The chemical problem at this site on carbamoyl-phosphate synthase (glutamine-hydrolyzing) was one of mixed surfaces. Helices rich in nonpolar side chains lay beside exposed strand backbone and polar, charged loops, and a 73-residue minibinder had to fit against them all. Every structure and binding effect described here was computed, not observed.

The target sequence: MRVAYRTFNKPIFGICMGNQIMGLAAGLEAYKLPFGNRGHNQPAVNLTNGQCVITSQNHGYALKDDVMPSGWQRYFVNANDGSNEGIRHTFLPFSSVQFHPEAKGGPQDTRYLFDSFLTQVREFKAQRQELSEQQECVMGNAAQSAEPMAARA

The starting binder: QKIETFDNPEDAAKYLLEELDEVERLYEEGLYEDDDPANVGFLVRLDENDDIVIAKFTEDEFEEFFESLIYNQ

Here is the predicted structure of the unmutated complex.
């Protein structure tokens, strides 16, 4: 039972084959699609909010997501064939997408995915700073009687 | 494999989008097939200094690299 990497909850975001890598590490298997999902007008449904986004896809394998490991859930699925297009952990800052977020020529439908990763980074840094302040408070011997610690520092 | 580190998120986002745009450009040029080098992946994470690291992989490299990030983080 390896607990060490759970105490290092630094955000990880996988893209394209990064989705397959994250899925394998989570305990999913991958399978070969009959013809692949290829094209830059492929619809993907964000299962967390039900929104459909247009994506660029080029992959010959997909994660088998019919039974998800504990703590993991489907994130995106291809609207045409139901194949996996992303996974995420329910409370750890791990997520991934199979499709290619587009930068040019398409809508900016997937830019928010990188913004979501940055939000997870901010939350990670804030949590680490909170723990550091708690340790500092426990170790601290208040030098002066006027310290406002009891009022909440 | 190609690993890039960024100390600000805007530069990281710009780099990632440019790399993904190159993949799309290869697709539009008809170079996208199963045996095409366009089978790539990316992992975005933080290093020990909390700088953003973007790692670009080919298919042959990704399992070993991701396991290293998870188990040794």

Each trial mutated the best design so far, called the parent. Residues belong to the binder unless marked as the target's.

Trial 1 was Leu46→Ile/Glu63→Ile. Leu46, on strand 2, lay against target Val121 and Phe124, while Glu63, on helix 2, had no lasting contact. I'd call the pair a heavy loser for predicted binding. Ile46 kept both partners and added target Lys10, but the binder shifted, and Ala13 lost target Phe114. Branching nearer the backbone may have altered the fit, though Ile63 could have contributed without touching the target.

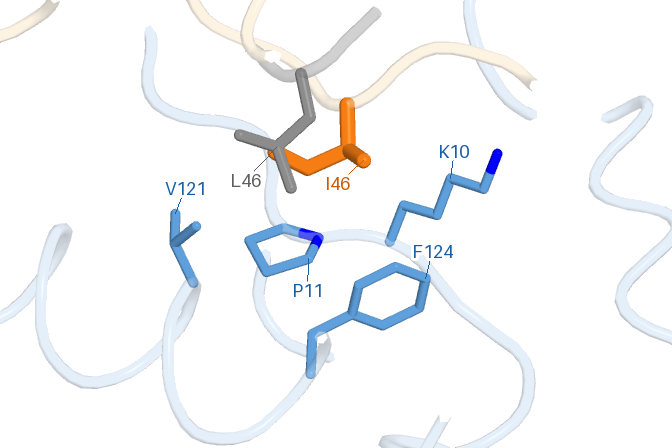
Leu46→Ile beside target Lys10, Pro11, Val121 and Phe124, with the old side chain gray, the new one orange and the target blue. These views use one predicted model apiece and draw its polar contacts as dashes; only those that persist from model to model count as bonds in the text.

Trial 2, Glu59→Asp/Phe62→Leu, shortened two helix 2 residues. Both touched target Met17, and Phe62 also met target Ile21. The model rated this a likely setback. Asp59 only grazed the methionine and Leu62 kept just the isoleucine, suggesting that smaller side chains left this nonpolar patch underfilled.

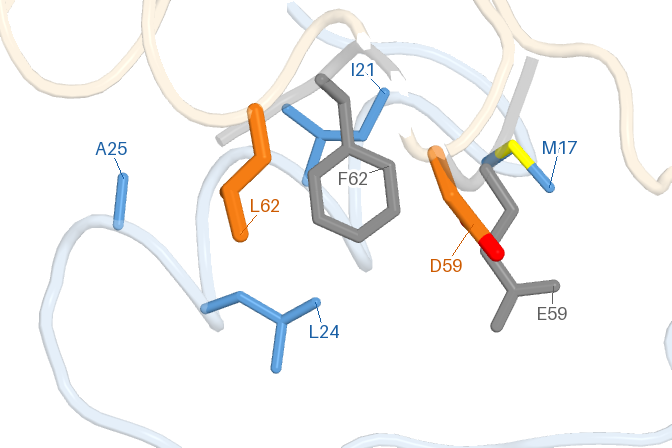
Phe62→Leu/Glu59→Asp near target Met17 and Ile21, with the old binder laid onto the new pose.

Trial 3 was Tyr32→Trp/Asp47→Thr/Asp50→Asn. Tyr32, in a loop, rested on target Asn58, Asp47 made a backbone hydrogen bond to target Lys10, and Asp50, on strand 3, formed salt bridges with target Lys10 and Arg128. The variant was predicted to be strongly affinity-lowering. No reliable placement emerged. Removing two negative charges near a basic patch was a plausible cause, though the tryptophan could not be excluded.

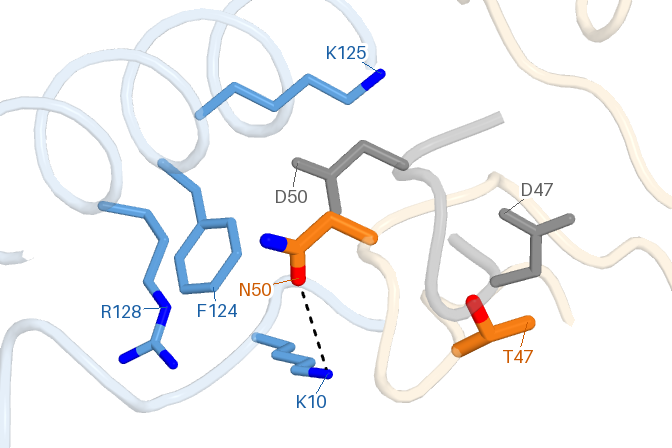
Asp50→Asn/Asp47→Thr near target Lys10, Lys125 and Arg128.

Trial 4 was Arg25→Leu/Phe66→Trp. Arg25, on helix 1, made no steady contact, and Phe66, on helix 2, covered target Ile21 and Ala25. In the modelled complex, the variant bound about as favorably as the parent, which was retained. Leu25 stayed clear and Trp66 settled on target Leu24, apparently trading one nonpolar contact for another.

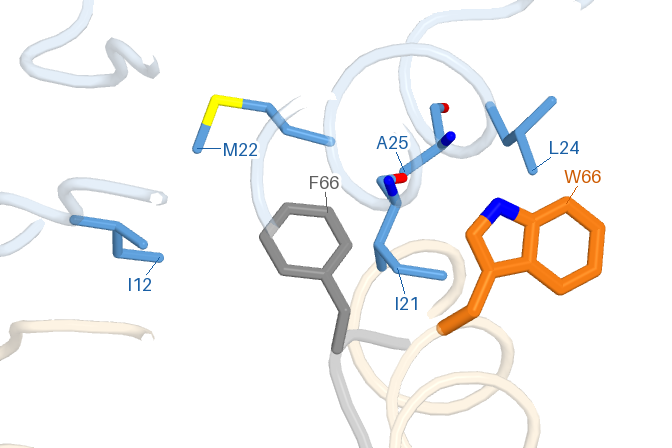
Phe66→Trp near target Ile21, Leu24 and Ala25.

Trial 5 was Ala13→Val/Val40→Ile. Ala13, on helix 1, touched target Phe114, while Val40, on strand 2, brushed target Cys16 and Met17. I'd call this a predicted winner, and it became the parent. Val13 reached both Phe114 and Leu118 of the target, while Ile40 remained marginal. Leu17, Leu20 and Leu46 gained target Phe114, Ile15 and Pro11, respectively. Fuller hydrophobic packing probably helped, although neither mutation was tested alone.

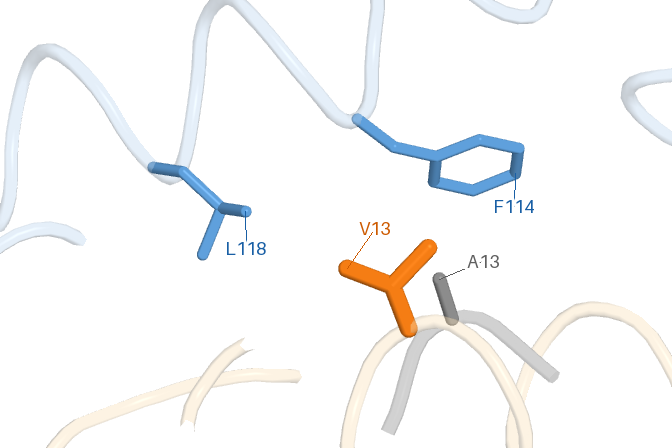
Ala13→Val beside target Phe114 and Leu118.

Trial 6 was Phe42→Met/Phe62→Tyr. Phe42, on strand 2, met target Ile15 through both packing and a backbone hydrogen bond. Phe62 lay on target Met17, Gln20 and Ile21. The calculation made this a likely setback. Met42 kept both interactions, Tyr62 exchanged target Gln20 for Leu24, and Leu20 lost target Ile15. A flexible chain and an added hydroxyl may have suited these nonpolar surfaces less well.

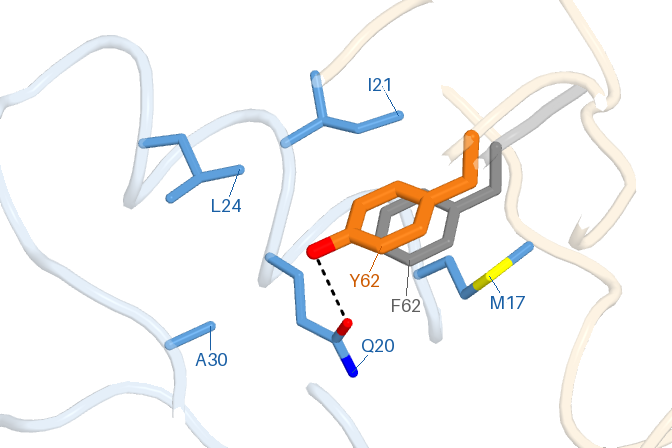
Phe62→Tyr near target Met17, Gln20, Ile21 and Leu24.

Trial 7 was Phe42→Met/Asp47→Tyr/Phe65→Ile. The original residues engaged target Ile15, Lys10 and Ile21, respectively. The predicted effect was sharply affinity-lowering. The binder found no dependable pose, so the cause was unclear. Met42 had been compatible with a defined pose in trial 6, which cast some suspicion on the other two mutations or on the combination.

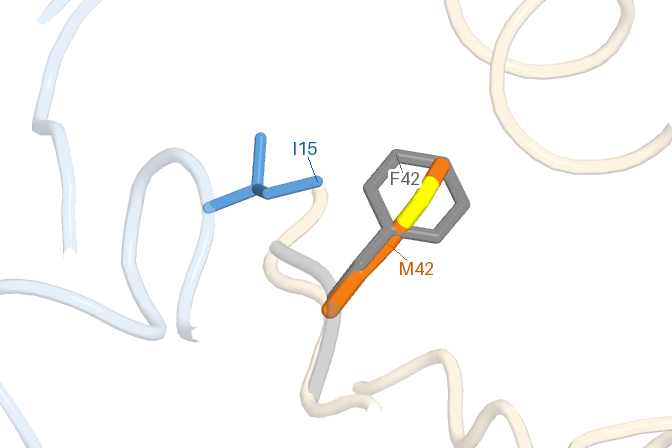
Phe42→Met beside target Ile15.

Trial 8 was Leu16→Lys/Tyr27→Met/Phe62→Tyr. On helix 1, Leu16 contacted target Ile15 and Phe114, and Tyr27 contacted target His40 and Asn58. Phe62 still covered target Met17, Gln20 and Ile21. The modelled variant bound far less favorably than the parent. The pose moved, leaving Lys16 without a steady partner, Met27 on target Arg38 and Asn58, and Tyr62 on target Ile21 alone. Burying lysine's charge against hydrocarbon is costly, which may explain its disengagement.

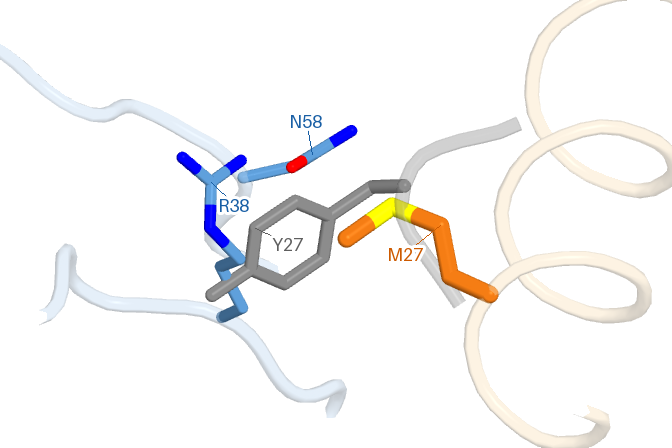
Tyr27→Met near target Arg38 and Asn58, with the old binder laid onto the new pose.

Trial 9 was Val44→Leu/Arg45→Tyr/Phe65→Ala. Val44 paired its backbone with target Phe13 and packed against that residue and target Phe117. Arg45 skimmed target Pro11, Ile12 and Phe117, and Phe65 touched target Ile21. I'd call the set neutral for predicted binding, and the parent stood. Leu44 preserved valine's interactions and Tyr45 stayed peripheral. Ala65 lost contact, but Phe66 picked up target Ile21 and Ala25, perhaps compensating.

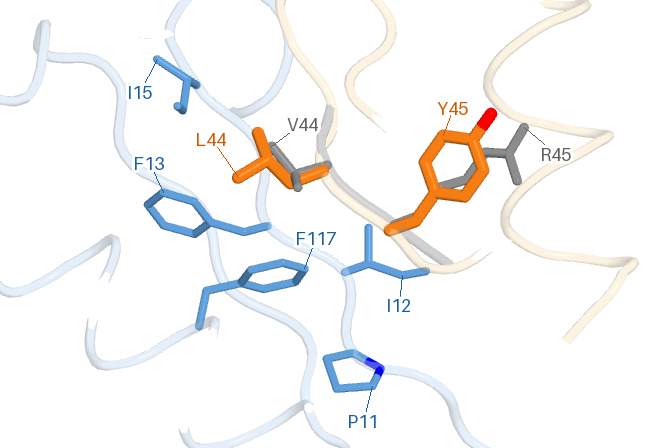
Val44→Leu/Arg45→Tyr near target Pro11, Ile12, Phe13 and Phe117.

Trial 10 was Asp21→Asn/Phe42→Pro/Phe57→Trp. Asp21 grazed target Ala103 and Lys104, Phe42 paired with target Ile15, and Phe57, on strand 3, rested on target Met17 and Ile21. This was likely a major setback, by the model's estimate. The binder shifted, Asn21 stayed marginal, and Trp57 scarcely reached target Ile21. Pro42 retained a backbone bond, but proline lacks an amide hydrogen and may have strained the strand, while tryptophan may have been too bulky.

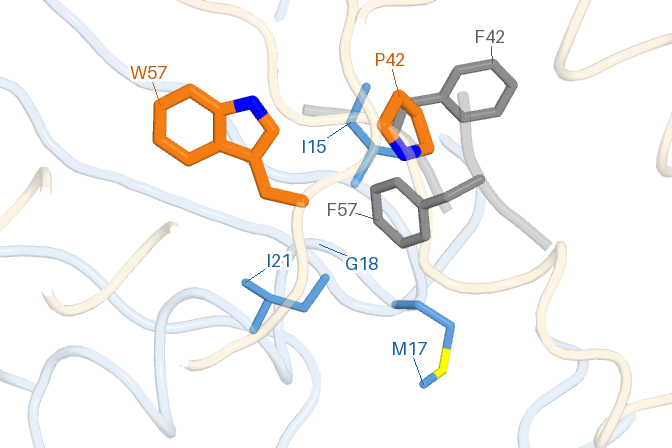
Phe42→Pro/Phe57→Trp near target Ile15, Met17 and Ile21.

Trial 11 was Glu24→Pro/Leu46→Phe/Glu48→Leu. Glu24, on helix 1, hydrogen-bonded to target His40 and Ser56. Leu46 sat among target Lys10, Pro11, Val121 and Phe124, and Glu48 brushed that lysine. The variant was computed to be strongly affinity-lowering. Phe46 and Leu48 kept their neighbors, but Pro24 made neither hydrogen bond. Losing those bonds and putting proline in a helix seemed the likeliest explanation.

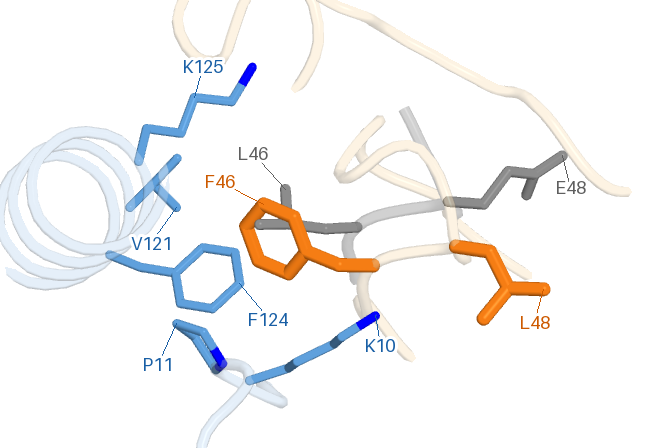
Leu46→Phe/Glu48→Leu near target Lys10, Pro11, Val121 and Phe124.

Trial 12, Glu24→Lys/Ala38→Tyr/Leu46→Thr, revisited the residues facing target His40 and Ser56 and target Val121 and Phe124. Ala38, in a loop, lightly touched target Arg38, Asn58 and His59. The variant was modelled as binding much less favorably than the parent. No convincing complex formed. Lysine cannot accept glutamate's hydrogen bonds, tyrosine needs more room, and threonine offers less nonpolar surface, so any could have contributed.

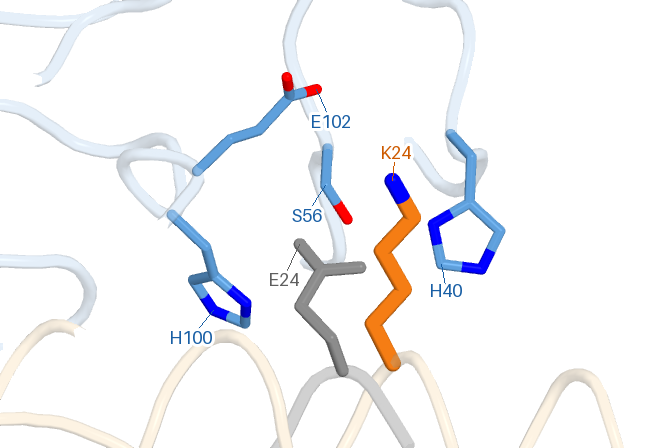
Glu24→Lys near target His40, Ser56, His100 and Glu102, with the variant laid onto the parent's pose.

Trial 13 was Leu16→Phe/Glu28→Pro/Phe42→Val. Leu16 and Phe42 shared target Ile15, Leu16 also met target Phe114, and Glu28 leaned on target His40. I'd call this a predicted loser. Phe16 added target Pro101 and Glu102, and Val42 kept its strand pairing. However, the pose moved, Pro28 lost contact, and Glu24 lost both hydrogen bonds. The larger ring or the proline may have displaced helix 1.

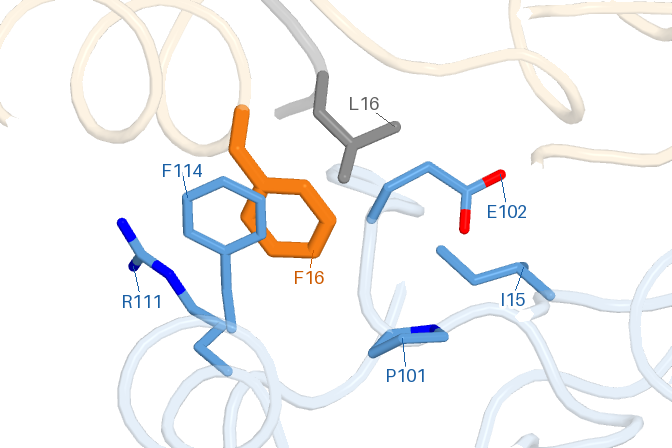
Leu16→Phe near target Ile15, Pro101, Glu102 and Phe114.

Trial 14 was Asp21→Gly/Ile40→Tyr/Phe57→Leu. Asp21 lay just within reach of target Ala103 and Lys104, as did Ile40 of target Cys16 and Met17. Phe57 packed against target Met17 and Ile21. The prediction indicated a setback. Tyr40 made a backbone bond to the methionine and Leu57 kept both partners, but Gly21 touched nothing steadily and Phe62 lost the methionine. Looser packing, or a helix weakened by glycine, may have outweighed the new bond.

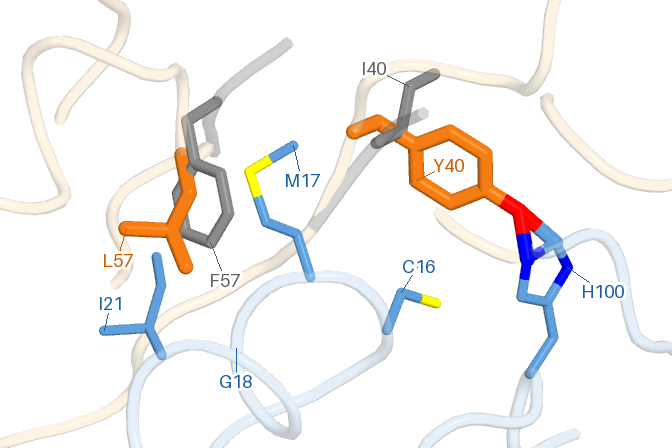
Phe57→Leu/Ile40→Tyr near target Cys16, Met17 and Ile21.

Trial 15, Asn39→Tyr/Glu48→Arg, changed loop residues that grazed target Met17 and Lys10, respectively. The variant was predicted to be affinity-lowering. Tyr39 now packed against the methionine, Arg48 remained marginal, and Leu20 lost target Ile15. Placing a positive charge near the target lysine may have cost more than the ring gained.

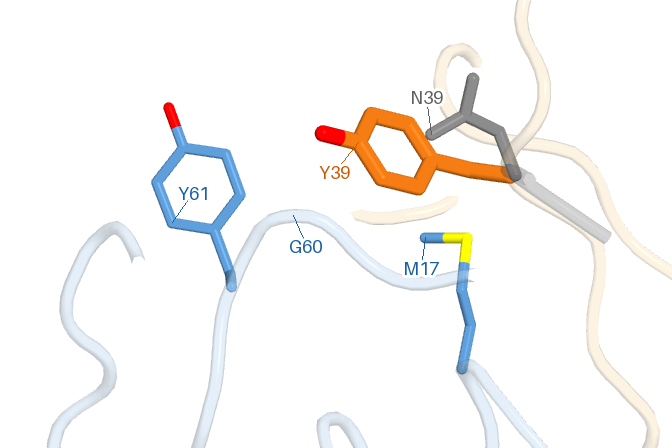
Asn39→Tyr near target Met17, Gly60 and Tyr61.

Trial 16 was Pro9→Thr/Asp50→Asn. Pro9, on helix 1, touched target Leu118. Asp50 formed salt bridges with target Lys10 and Arg128 and a backbone hydrogen bond to target Lys125. The modelled variant bound far less favorably than the parent. Thr9 kept its contact, and Asn50 hydrogen-bonded to target Lys10 and rested on Lys125, but both salt bridges vanished. Together with trial 3, this suggested that the charge mattered, though neither trial isolated it.

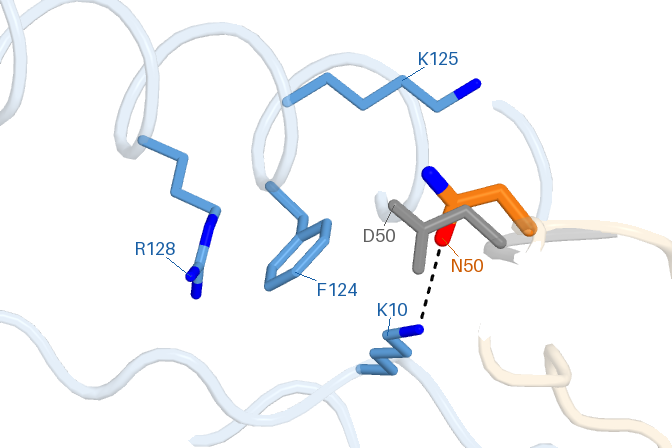
Asp50→Asn near target Lys10, Lys125 and Arg128.

Trial 17 was Arg45→Lys/Glu59→Met/Leu69→Phe. Arg45 skimmed target Pro11, Ile12 and Phe117. On helix 2, Glu59 now only brushed target Met17, and Leu69 touched target Leu24. I'd call this a winner for predicted binding, and it became the parent. Lys45 remained peripheral, Met59 packed against the methionine, and Phe69 lay on target Ala25. Replacing a carboxylate with a long nonpolar chain plausibly suited this patch, but the credit belonged to the set.

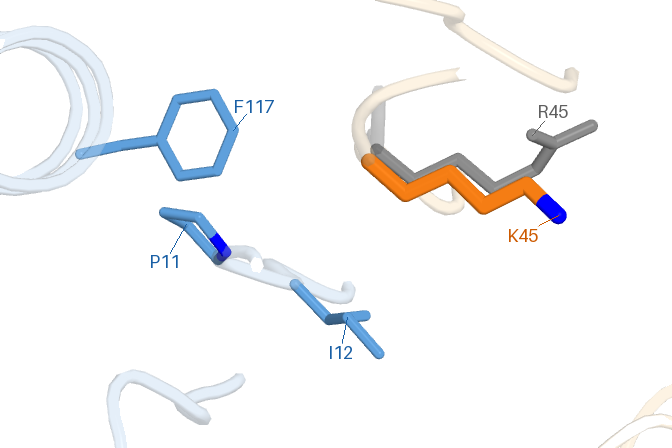
Arg45→Lys near target Pro11, Ile12 and Phe117.

Trial 18 was Phe57→His/Ile70→Met. Phe57 covered target Met17 and Ile21, and Ile70, on helix 2, touched target Ala25. The model made this a likely severe setback. His57 kept only the isoleucine, Met70 barely reached the alanine, and Leu20 lost target Ile15, Pro101 and Phe114. The smaller, polar ring probably suited the patch poorly, with effects spreading to helix 1.

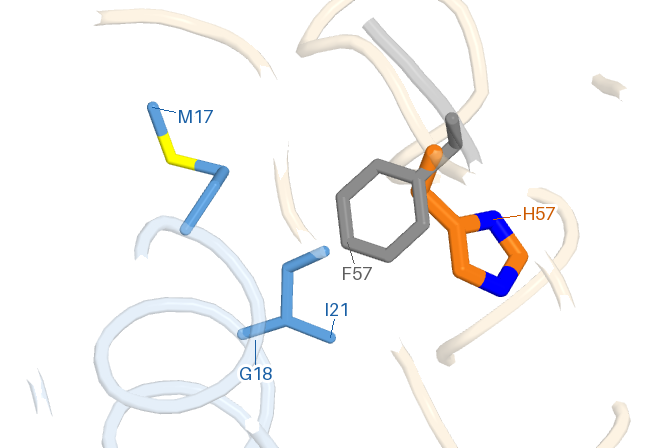
Phe57→His near target Met17, Gly18 and Ile21.

Trial 19 was Tyr27→His/Leu46→Ile. Tyr27 hydrogen-bonded to the backbone of target Gly39 and Gln57 and packed against target Gly39, His40 and Asn58. Leu46 still sat among target Lys10, Pro11, Val121 and Phe124. The computed effect was strongly affinity-lowering. His27 kept only target Asn58, presumably lacking tyrosine's reach. Ile46 lost target Pro11, and Asp50 lost its bonds to target Lys10 and Lys125. As in trial 1, isoleucine may have disturbed the local fit.

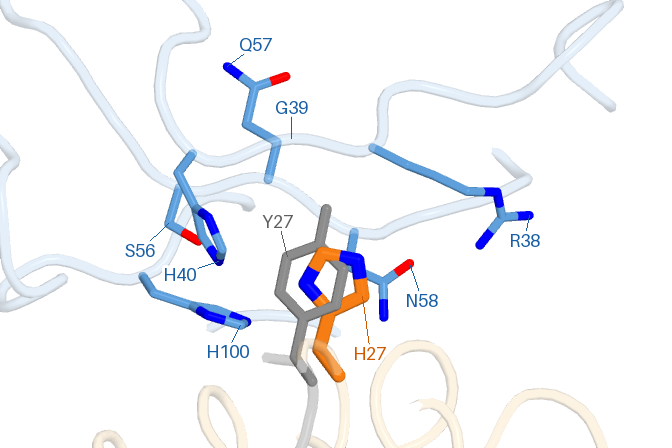
Tyr27→His near target Gly39, His40, Gln57 and Asn58.

The best design came from trial 17 and carried Ala13→Val/Val40→Ile/Arg45→Lys/Glu59→Met/Leu69→Phe. It was predicted to bind far better than the starting design, with a confidently modelled interface.

The final binder: QKIETFDNPEDAVKYLLEELDEVERLYEEGLYEDDDPANIGFLVKLDENDDIVIAKFTMDEFEEFFESFIYNQ

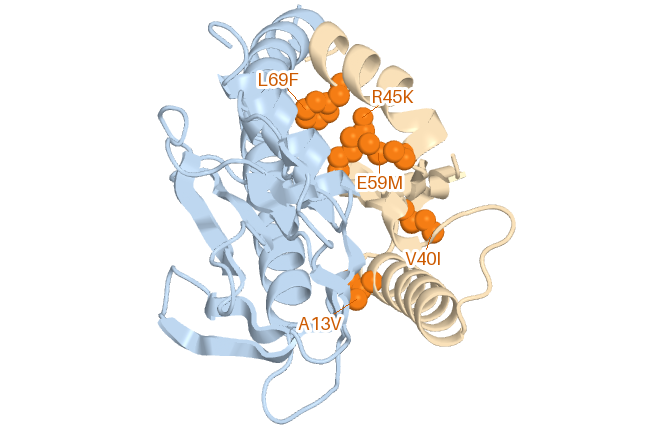
The whole final complex, with the target pale blue, the binder pale orange and side chains that differ from the start as orange spheres.

The predictions favored two well-filled hydrophobic patches around a paired strand. On helix 1, Pro9, Val13, Leu16, Leu17 and Leu20 covered the region of target Ile15, Phe114 and Leu118. Phe57, Met59, Phe62, Phe66, Phe69 and Ile70 covered target Met17, Ile21, Leu24 and Ala25. Ile40, Phe42 and Val44 made backbone bonds to target Met17, Ile15 and Phe13, and leucine was preferred at position 46, against target Val121 and Phe124.

The favored polar groups were specific: Glu24 for target His40, Ser56 and His100, Tyr27 for the backbone of target Gly39 and Gln57, and a negative charge at position 50 for target Lys10 and Arg128. Positions 25, 44, 45, 65 and 66 tolerated at least one substitution. Because mutations always came in groups, the warnings are inferences, but the predictions argued against charged or polar groups in the hydrophobic patches, new prolines in helices or strands, replacement of Phe42, Phe57 or Phe62, β-branched residues at position 46, and neutralizing Asp50.